Antibody Fv design against a DUF3301 domain-containing protein

The target is a DUF3301 domain-containing protein from Motilimonas, possibly a single domain of it: MKDLLILFAVFLICMWFWQQRKQSERAKVLITKHCESLNLQLLSVAQKNICFRPGADFFRYTFEFEFSSDTESCYVGMLYLNGEYKYHFELPPYRV

The starting Fv, numbered sequentially along each chain: VH: EVQLQQSGAELVKAGASVKLSCPASGLTDEYYTTHWVKQRPEQGLEWIGRIFSSDGETKFDPKFQGKATITADTSSNTAYLQLSSLTSEDTAVYYCARFEQPGPYYWGQGTTLTVSS VL: DIQMTQSSSSFSVSLGDRVTITCKATEDIKNNLAWYQQKPGSAPRLLISGASNLETGVPSRFSGSGSGKDYTLSITSLQTEDVATYYCQQLRYERWTFGGGTKLEIK

Structure prediction before any mutation:
Amino acid sequence: MKDLLILFAVFLICMWFWQQRKQSERAKVLITKHCESLNLQLLSVAQKNICFRPGADFFRYTFEFEFSSDTESCYVGMLYLNGEYKYHFELPPYRV
Amino acid sequence: EVQLQQSGAELVKAGASVKLSCPASGLTDEYYTTHWVKQRPEQGLEWIGRIFSSDGETKFDPKFQGKATITADTSSNTAYLQLSSLTSEDTAVYYCARFEQPGPYYWGQGTTLTVSS
Amino acid sequence: DIQMTQSSSSFSVSLGDRVTITCKATEDIKNNLAWYQQKPGSAPRLLISGASNLETGVPSRFSGSGSGKDYTLSITSLQTEDVATYYCQQLRYERWTFGGGTKLEIK
């Protein structure tokens, strides 16, 4: 009984890390492509938050990224991942 | 050019509910966010919450949790703010705002809500 | 939750004066700050984005500066049309927070 509980706990920990890695890689791809489409220079990406909610889109991730529009400025944008497929960008007004 | 034409002034009794609308025209972005902001008479600006057009996800300031509901109809490009159990504290001007990239936030003209007892 | 504090609620000013309005955040917002002008009966108008970037159509007498937690809006030759209330706003996080506003009044 104790061995089965330990094995189950290890499985959950592995699934947790795999899920985190998968969404982090997806976020980096989405942010990079979004900045390229707007002619923005991507400076950094960081995960800021994870929230849980009932339903099909149980995990909600928040990523923050820094970008520049003119090589001198720095702005902070946000990427929200809702579940496996949905996402939304929120950018501040920036100098074009 | 994006235009936000908010619904007209409302006079509503305390305890009732009201639904304010923010139809938009001239939108070009596939994904957009609508924010709602409250301004009481002679007071500053308070953020109520926002809704994502992509999936309908909402977020609210804790002060408005349970008071405010934000919805959107993507076919008509209209966002709605519903306020329940109205009190005199809900008397204010309510603005909607949208971000369109690149460019400034577009603000509606505001809807004046007056709550009578 | 990031609070934005504008130190003065009002200024009495004369035409042609240089006016400085300050805004302080409770944490570093990395220049994700906007300044708005609001006249009675109208929606807020964006003046400055990114702490220092002047919006198109905004007169050059307006300027923004600051970094970290402390930011400043300056008007260098006040005109009659500049009499309004000015708000700062942080955009570092999606929960918008605004300063309490600074009202300019003519002496």

All structures here are models of the target with the binder, and every binding outcome is a prediction drawn from them, not a measurement.

Round 1 makes H:Y31D + H:E57D + H:P102T + H:P104E across the heavy-chain CDRs (H: and L: mark the binder's heavy and light chains, and unprefixed residues are the target's). The starting design has no reliable pose, so the old residues have no contacts to describe. Predicted binding is greatly improved, and this becomes the best design so far. H:D57 forms salt bridges with R53 and R60, while H:T102 packs against L38 and hydrogen-bonds through its backbone to Y94. H:D31 only grazes H88, and H:E104 has no lasting contact. An acid facing arginines and a CDR-H3 freed of two prolines may both help, but no single change can be credited.

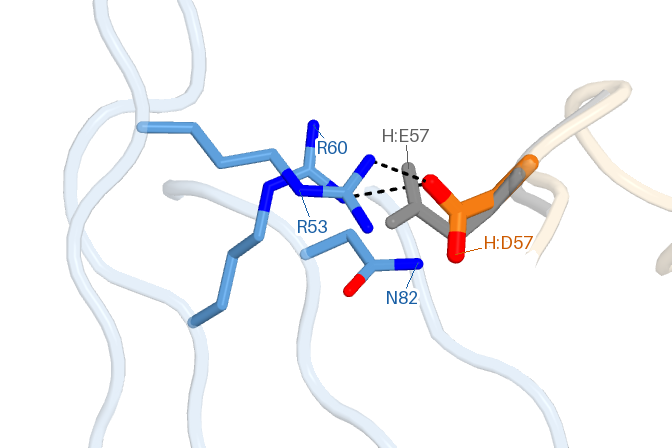
H:E57D with target R53, R60 and N82, showing the old side chain in gray, the new one in orange and target residues in blue. Here and below, any dashes link polar atoms that lie close in one sampled model; the description keeps to bonds found in a majority of the models.

Round 2 tries H:H35Y + H:T58M + L:L54P + L:Y93I. H:H35 in CDR-H1 hydrogen-bonds to E90, and L:Y93 in CDR-L3 rests against K48. In the second CDRs, H:T58 and L:L54 just brush R53 and R95, respectively. Predicted binding is essentially unchanged, so the changes are dropped. H:Y35 keeps the hydrogen bond, L:I93 keeps the packing, L:P54 stays marginal and H:M58 loses touch. The main roles are preserved, which probably explains the tie.

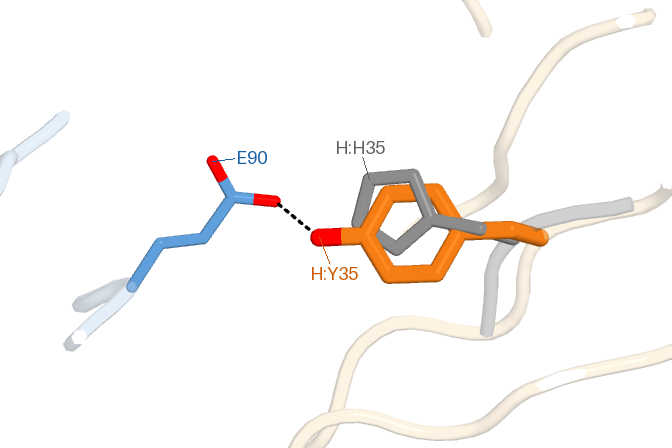
H:H35Y beside target E90.

Round 3 tests H:T102E alone, at the CDR-H3 residue that lies against L38 and bonds through its backbone to Y94. Predicted affinity falls, and threonine stays. Glutamate makes the same contacts, so the likely cost is placing a charge against a hydrophobic leucine, where it is harder to keep solvated.

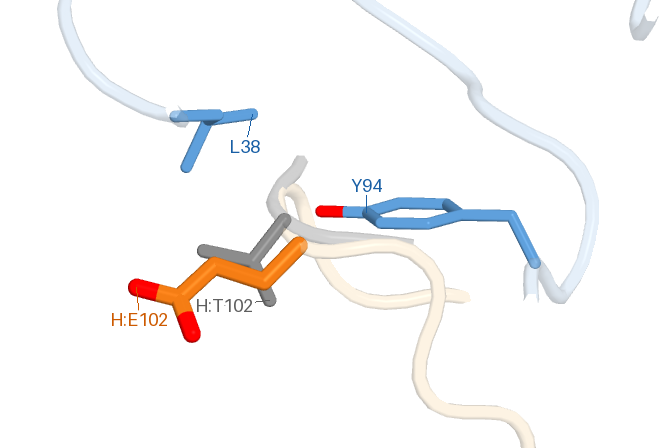
H:T102E with target L38 and Y94.

Round 4 introduces three aromatics, H:T33Y + H:G103Y + L:S49F. H:T33 in CDR-H1 hydrogen-bonds to H88 and E90, H:G103 in CDR-H3 skims L91 to Y94, and framework L:S49 bonds to the P93 backbone. The variant is expected to be a weaker binder and is set aside. H:Y33 lies along H88 to E90, H:Y103 meets Y94, and L:F49 covers P93 and Y94. However, the side-chain bonds to E90 and P93 disappear, as do those from H:S54 to H88 and H:Q101 to H34. The added bulk seems to disrupt a close polar fit.

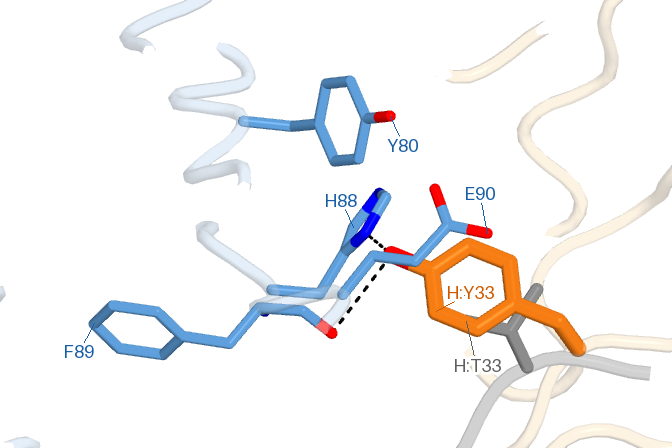
H:T33Y with target Y80, H88, F89 and E90.

Round 5 changes CDR-L1 with L:K30H + L:N32V. The lysine sits at the edge of E64 and V76, and the asparagine packs against V76. Predicted binding is sharply reduced, and neither change is kept. L:V32 still meets V76, while L:H30 has no steady partner. Losing a positive charge near E64 and a polar amide may matter, but the contacts do not explain so large a drop.

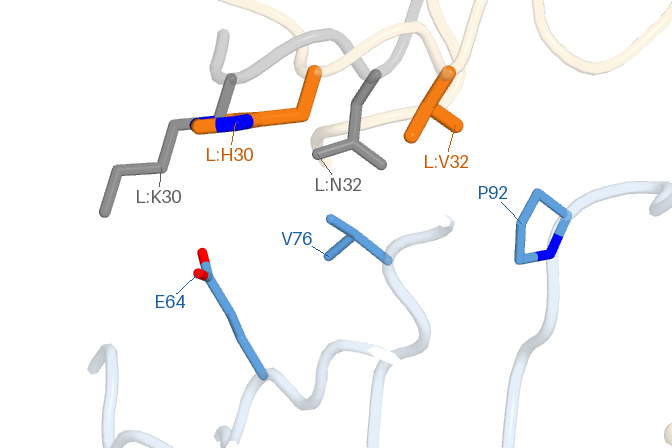
L:K30H + L:N32V with target E64, V76 and P92.

Round 6 makes L:E55H in CDR-L2, where the glutamate has only a glancing contact with P93. Predicted affinity holds about level, and glutamate is retained. The histidine makes no lasting contact, suggesting that this position contributes little at this stage.

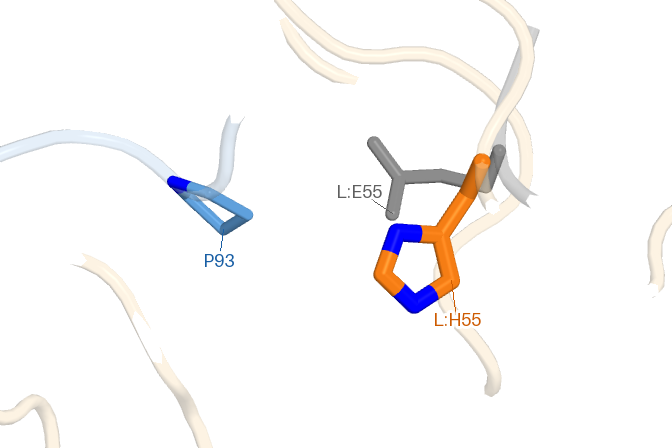
L:E55H near target P93.

Round 7 shortens a CDR-H3 side chain with H:Q101N. The glutamine packs against F89 and hydrogen-bonds to its backbone, while its own backbone bonds to H34. The change is predicted to strengthen binding and joins the best design so far. Asparagine gives up the bond to F89 but keeps the one to H34, and now packs against both residues. The shorter amide may fit more snugly between the helix and the strand.

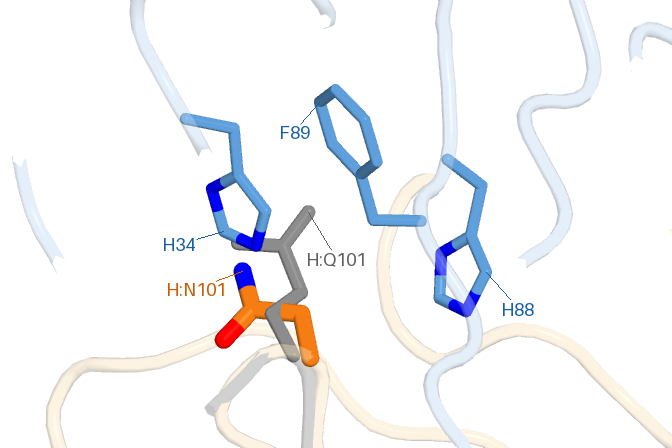
H:Q101N with target H34, H88 and F89.

Round 8 combines H:F99L + L:E55Q + L:L91F. H:F99 in CDR-H3 rests on P93, L:E55 grazes it, and L:L91 in CDR-L3 has no steady contact. Predicted affinity drops, so the set is not adopted. L:F91 reaches P93, but H:L99 and L:Q55 make only faint contacts. The pose also moves, breaking the hydrogen bonds to H88 from H:T33 and the H:Y32 backbone, a plausible source of the loss.

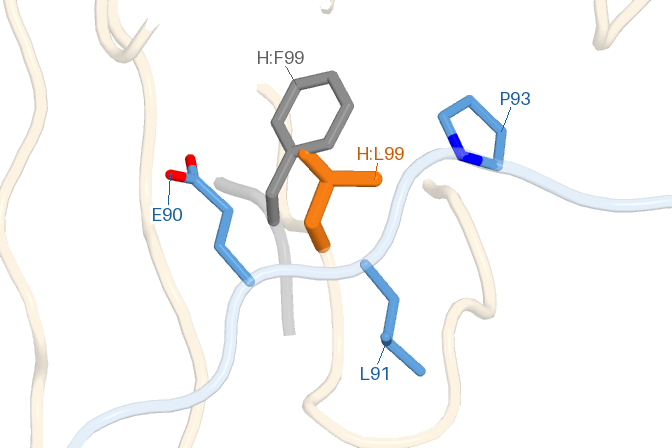
H:F99L with target E90, L91 and P93.

Round 9 makes H:F52N + L:N53F + L:Y93D + L:E94F. H:F52 in CDR-H2 lies against Y80 and H88, and L:N53 in CDR-L2 against Y75. In CDR-L3, L:Y93 meets K48 and L:E94 meets Y80. The combination is predicted to weaken binding and is discarded. L:F53 spreads over S73, Y75 and R95, but H:N52 leaves Y80, L:F94 hardly reaches it, and L:D93 loses K48. The binder shifts, and CDR-H1 hydrogen bonds to H88 and E90 break. A new salt bridge from H:R50 to E90 apparently cannot compensate.

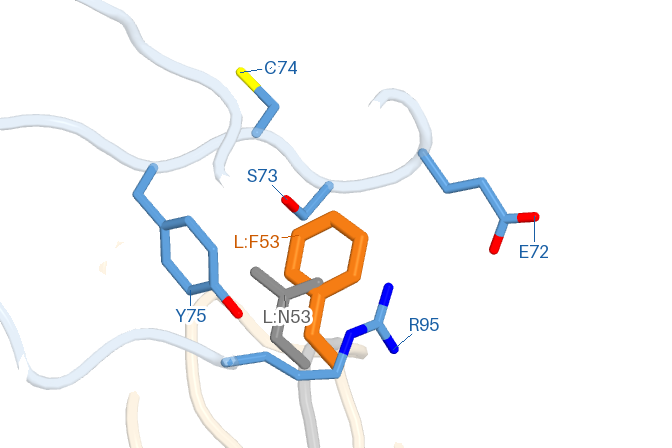
L:N53F with target E72, S73, C74, Y75 and R95.

Round 10 isolates H:F99L, replacing the ring that sits on P93. Predicted binding is about the same, and the best design so far stands. Leucine packs against E90 instead, apparently an even trade, so this change alone does not account for round 8.

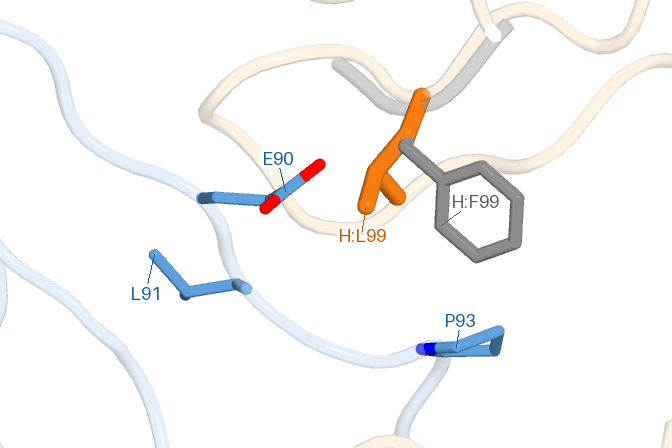
H:F99L, made alone, with target E90, L91 and P93.

Round 11 tries H:F99L + L:L91F + L:W96H. H:F99 contacts P93, while neither CDR-L3 residue steadily touches the target. This design is expected to be a stronger binder, and all three changes carry forward. L:F91 packs against P92 and P93, H:L99 meets E90, and L:H96 brushes it. L:N32 gains a hydrogen bond to the V76 backbone, while L:S49 loses its bond to P93. Aromatic rings stack well on proline, but the first two changes also appear in round 8. The difference may therefore lie in the smaller L:H96 making room, or in keeping L:E55.

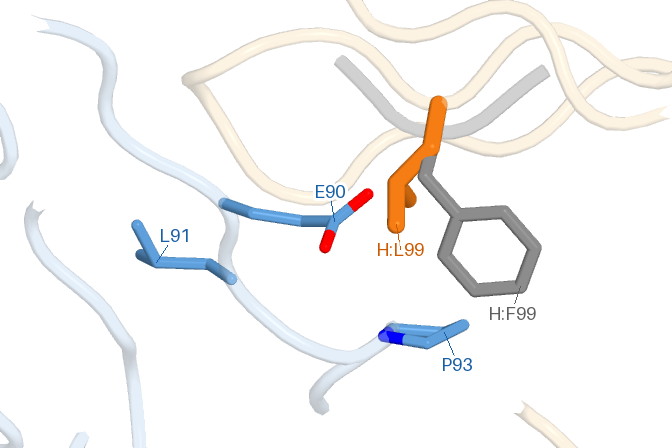
H:F99L, made with L:L91F + L:W96H, beside target E90, L91 and P93.

Round 12 makes H:D57W + H:N101M + L:N53D. H:D57 pairs with R53 and R60, H:N101 sits against H34, and L:N53 bonds to Y75 and packs against R95. Predicted affinity scarcely moves, and the changes are left out. H:M101 and L:D53 keep the old contacts. H:W57 trades the salt bridges for packing across R60, Y80, L81, N82 and H88, while H:D31 and H:D55 replace H:Y32 and H:T33 in bonding to H88. Broad packing may thus be able to stand in for charge pairing here.

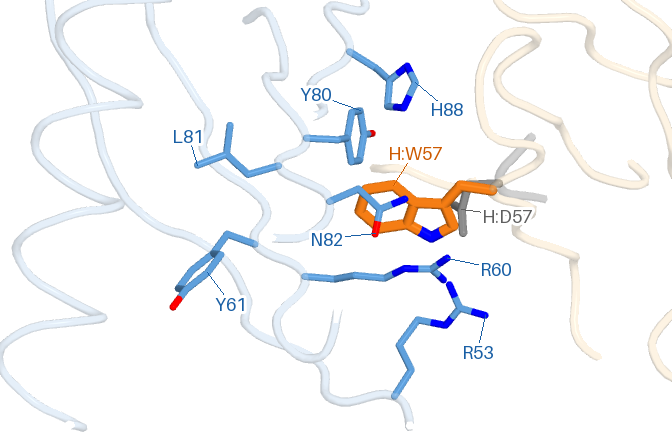
H:D57W with target R53, R60, Y61, Y80, L81, N82 and H88.

Round 13 tests H:G103S + H:Y105S + L:F91Y around the target's prolines. H:G103 skims this loop, H:Y105 in CDR-H3 rests on P93, and L:F91 covers P92 and P93. Predicted affinity falls steeply, and the set is dropped. H:S103 only grazes P93, H:S105 loses contact, and L:Y91 keeps just P92. H:T33 also lets go of E90, and the H:Y32 backbone of H88. Stripping the nonpolar cover from P93 is a likely cause.

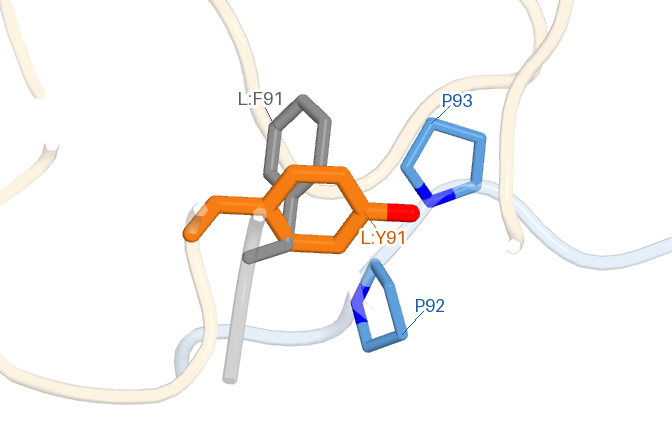
L:F91Y with target P92 and P93.

Round 14 replaces two aromatics through H:F52L + H:Y105L. The first packs against Y80 and H88, the second against P93. Predicted binding is improved, making this the best design so far. The leucines preserve those contacts. Elsewhere, H:D55 gains a salt bridge to R53, and L:N31 packs against Y75 and bonds to the C74 backbone. Smaller hydrophobic side chains may let both chains settle closer, though the two effects are not separated.

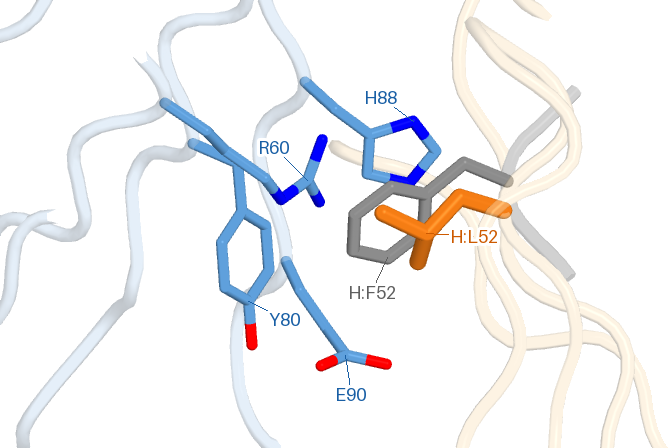
H:F52L with target R60, Y80, H88 and E90.

Round 15 makes L:E55Q + L:E94P + L:R95P. L:E55 now packs against the target's R95, and L:E94 hydrogen-bonds to Y80, while its neighbor L:R95 has no steady contact. The result is expected to be a weaker binder and is not kept. L:Q55 bonds to the target's R95 backbone, but L:P94 loses the Y80 bond and L:P95 stays out of contact. The pose moves, and CDR-H1 loses hydrogen bonds to H88 and E90. Adjacent prolines may distort CDR-L3, although L:E55Q also accompanies the shift in round 8.

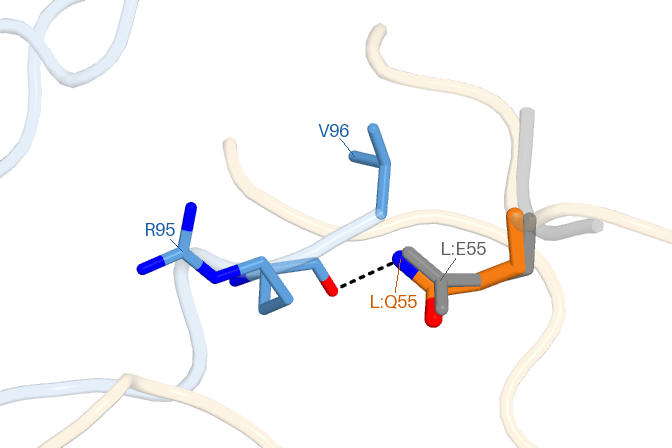
L:E55Q with target R95 and V96, with the old binder laid onto the new pose.

Round 16 tests H:E30T, at a CDR-H1 position with no lasting target contact. Predicted binding is effectively unchanged, and glutamate remains. Threonine is equally detached, and the salt bridge from H:D55 to R53 lapses without evident cost, suggesting it is not essential.

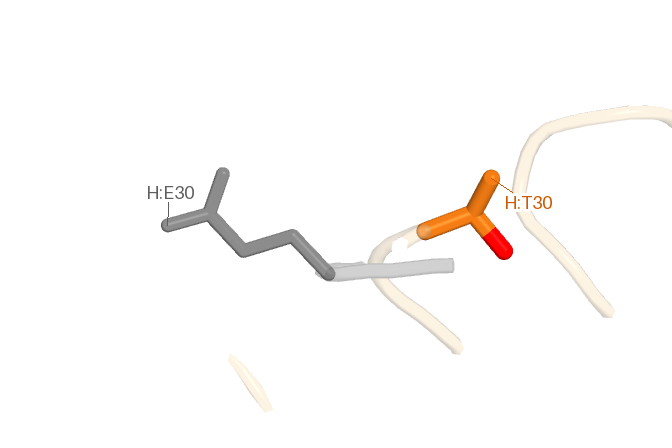
H:E30T, with no target residue close enough to draw.

Round 17 combines H:Y32W + H:R50D + H:G103Y + L:F91S. The H:Y32 backbone bonds to H88, H:R50 in CDR-H2 sits near the like-charged R60, H:G103 skims the proline loop, and L:F91 packs against it. Predicted binding is greatly reduced, and the set is abandoned. No reliable pose remains, so contacts cannot identify the cause. Crowding at H:103 and loss of the ring at L:91 would both fit earlier rounds.

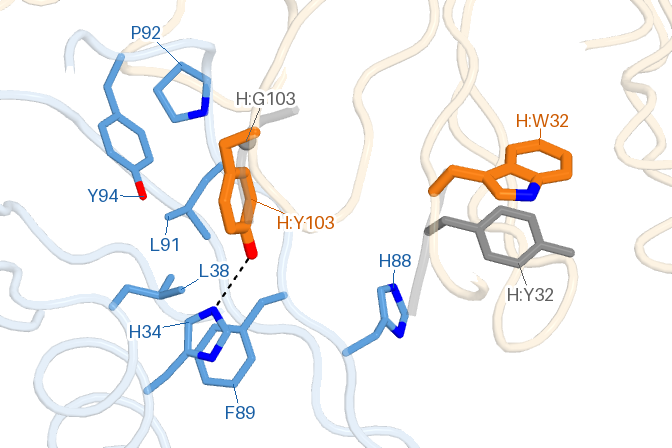
H:G103Y + H:Y32W with target H34, L38, H88, F89, L91, P92 and Y94.

Round 18 makes H:R50I + H:L52V + H:L105A. H:R50 lies near R60, H:L52 packs against Y80 and H88, and H:L105 against P93. Predicted affinity falls, and the changes are not adopted. H:I50 just brushes E90, H:V52 trades Y80 for E90, and H:A105 hardly reaches P93. The binder shifts and again loses CDR-H1 bonds to H88 and E90. Valine and alanine may be too short, outweighing any relief from removing the arginine.

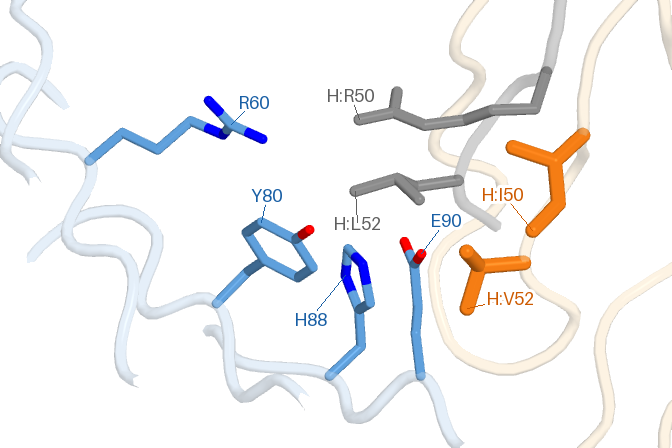
H:L52V + H:R50I with target R60, Y80, H88 and E90.

The best design overall comes from round 14. It carries H:Y31D + H:F52L + H:E57D + H:F99L + H:Q101N + H:P102T + H:P104E + H:Y105L + L:L91F + L:W96H, has a confidently modeled interface, and is expected to be a much stronger binder than the start.

Its sequence is: VH: EVQLQQSGAELVKAGASVKLSCPASGLTDEDYTTHWVKQRPEQGLEWIGRILSSDGDTKFDPKFQGKATITADTSSNTAYLQLSSLTSEDTAVYYCARLENTGELYWGQGTTLTVSS VL: DIQMTQSSSSFSVSLGDRVTITCKATEDIKNNLAWYQQKPGSAPRLLISGASNLETGVPSRFSGSGSGKDYTLSITSLQTEDVATYYCQQFRYERHTFGGGTKLEIK

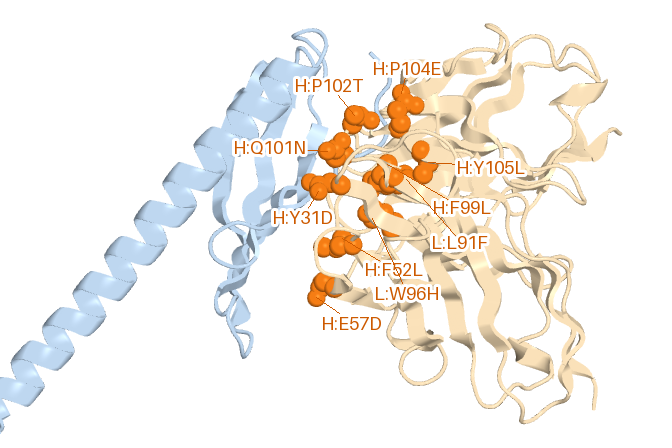
The whole final complex, with the target in pale blue, the binder in pale orange and side chains that differ from the start as orange spheres.

The predictions favor a binder that holds the H88 to E90 strand with hydrogen bonds and covers P92 and P93 with nonpolar side chains. The strand is served by the H:Y32 backbone, a small hydroxyl at H:33 and a hydrogen-bonding residue at H:35. The prolines suit phenylalanine at L:91 and leucine at H:105, and another leucine at H:52 spans Y80 and H88. Against the helix bearing H34 and L38, the models prefer asparagine to glutamine at H:101 and threonine to glutamate at H:102. Aspartates at H:55 and H:57 complement R53 and R60, although tryptophan at H:57 is tolerated in one combination. On the light chain, the models favor keeping L:K30 near E66, the amides L:N31 and L:N32 along C74 to V76, and L:E94 at Y80.

The predictions argue against a negative charge beside L38 and against combinations that shift the pose and pull CDR-H1 off H88. With less certainty, because they are only tested in groups, they also disfavor replacing H:G103, adding bulk at H:33 or L:49, shrinking H:52 or H:105 below leucine, and making the cover over the prolines more polar.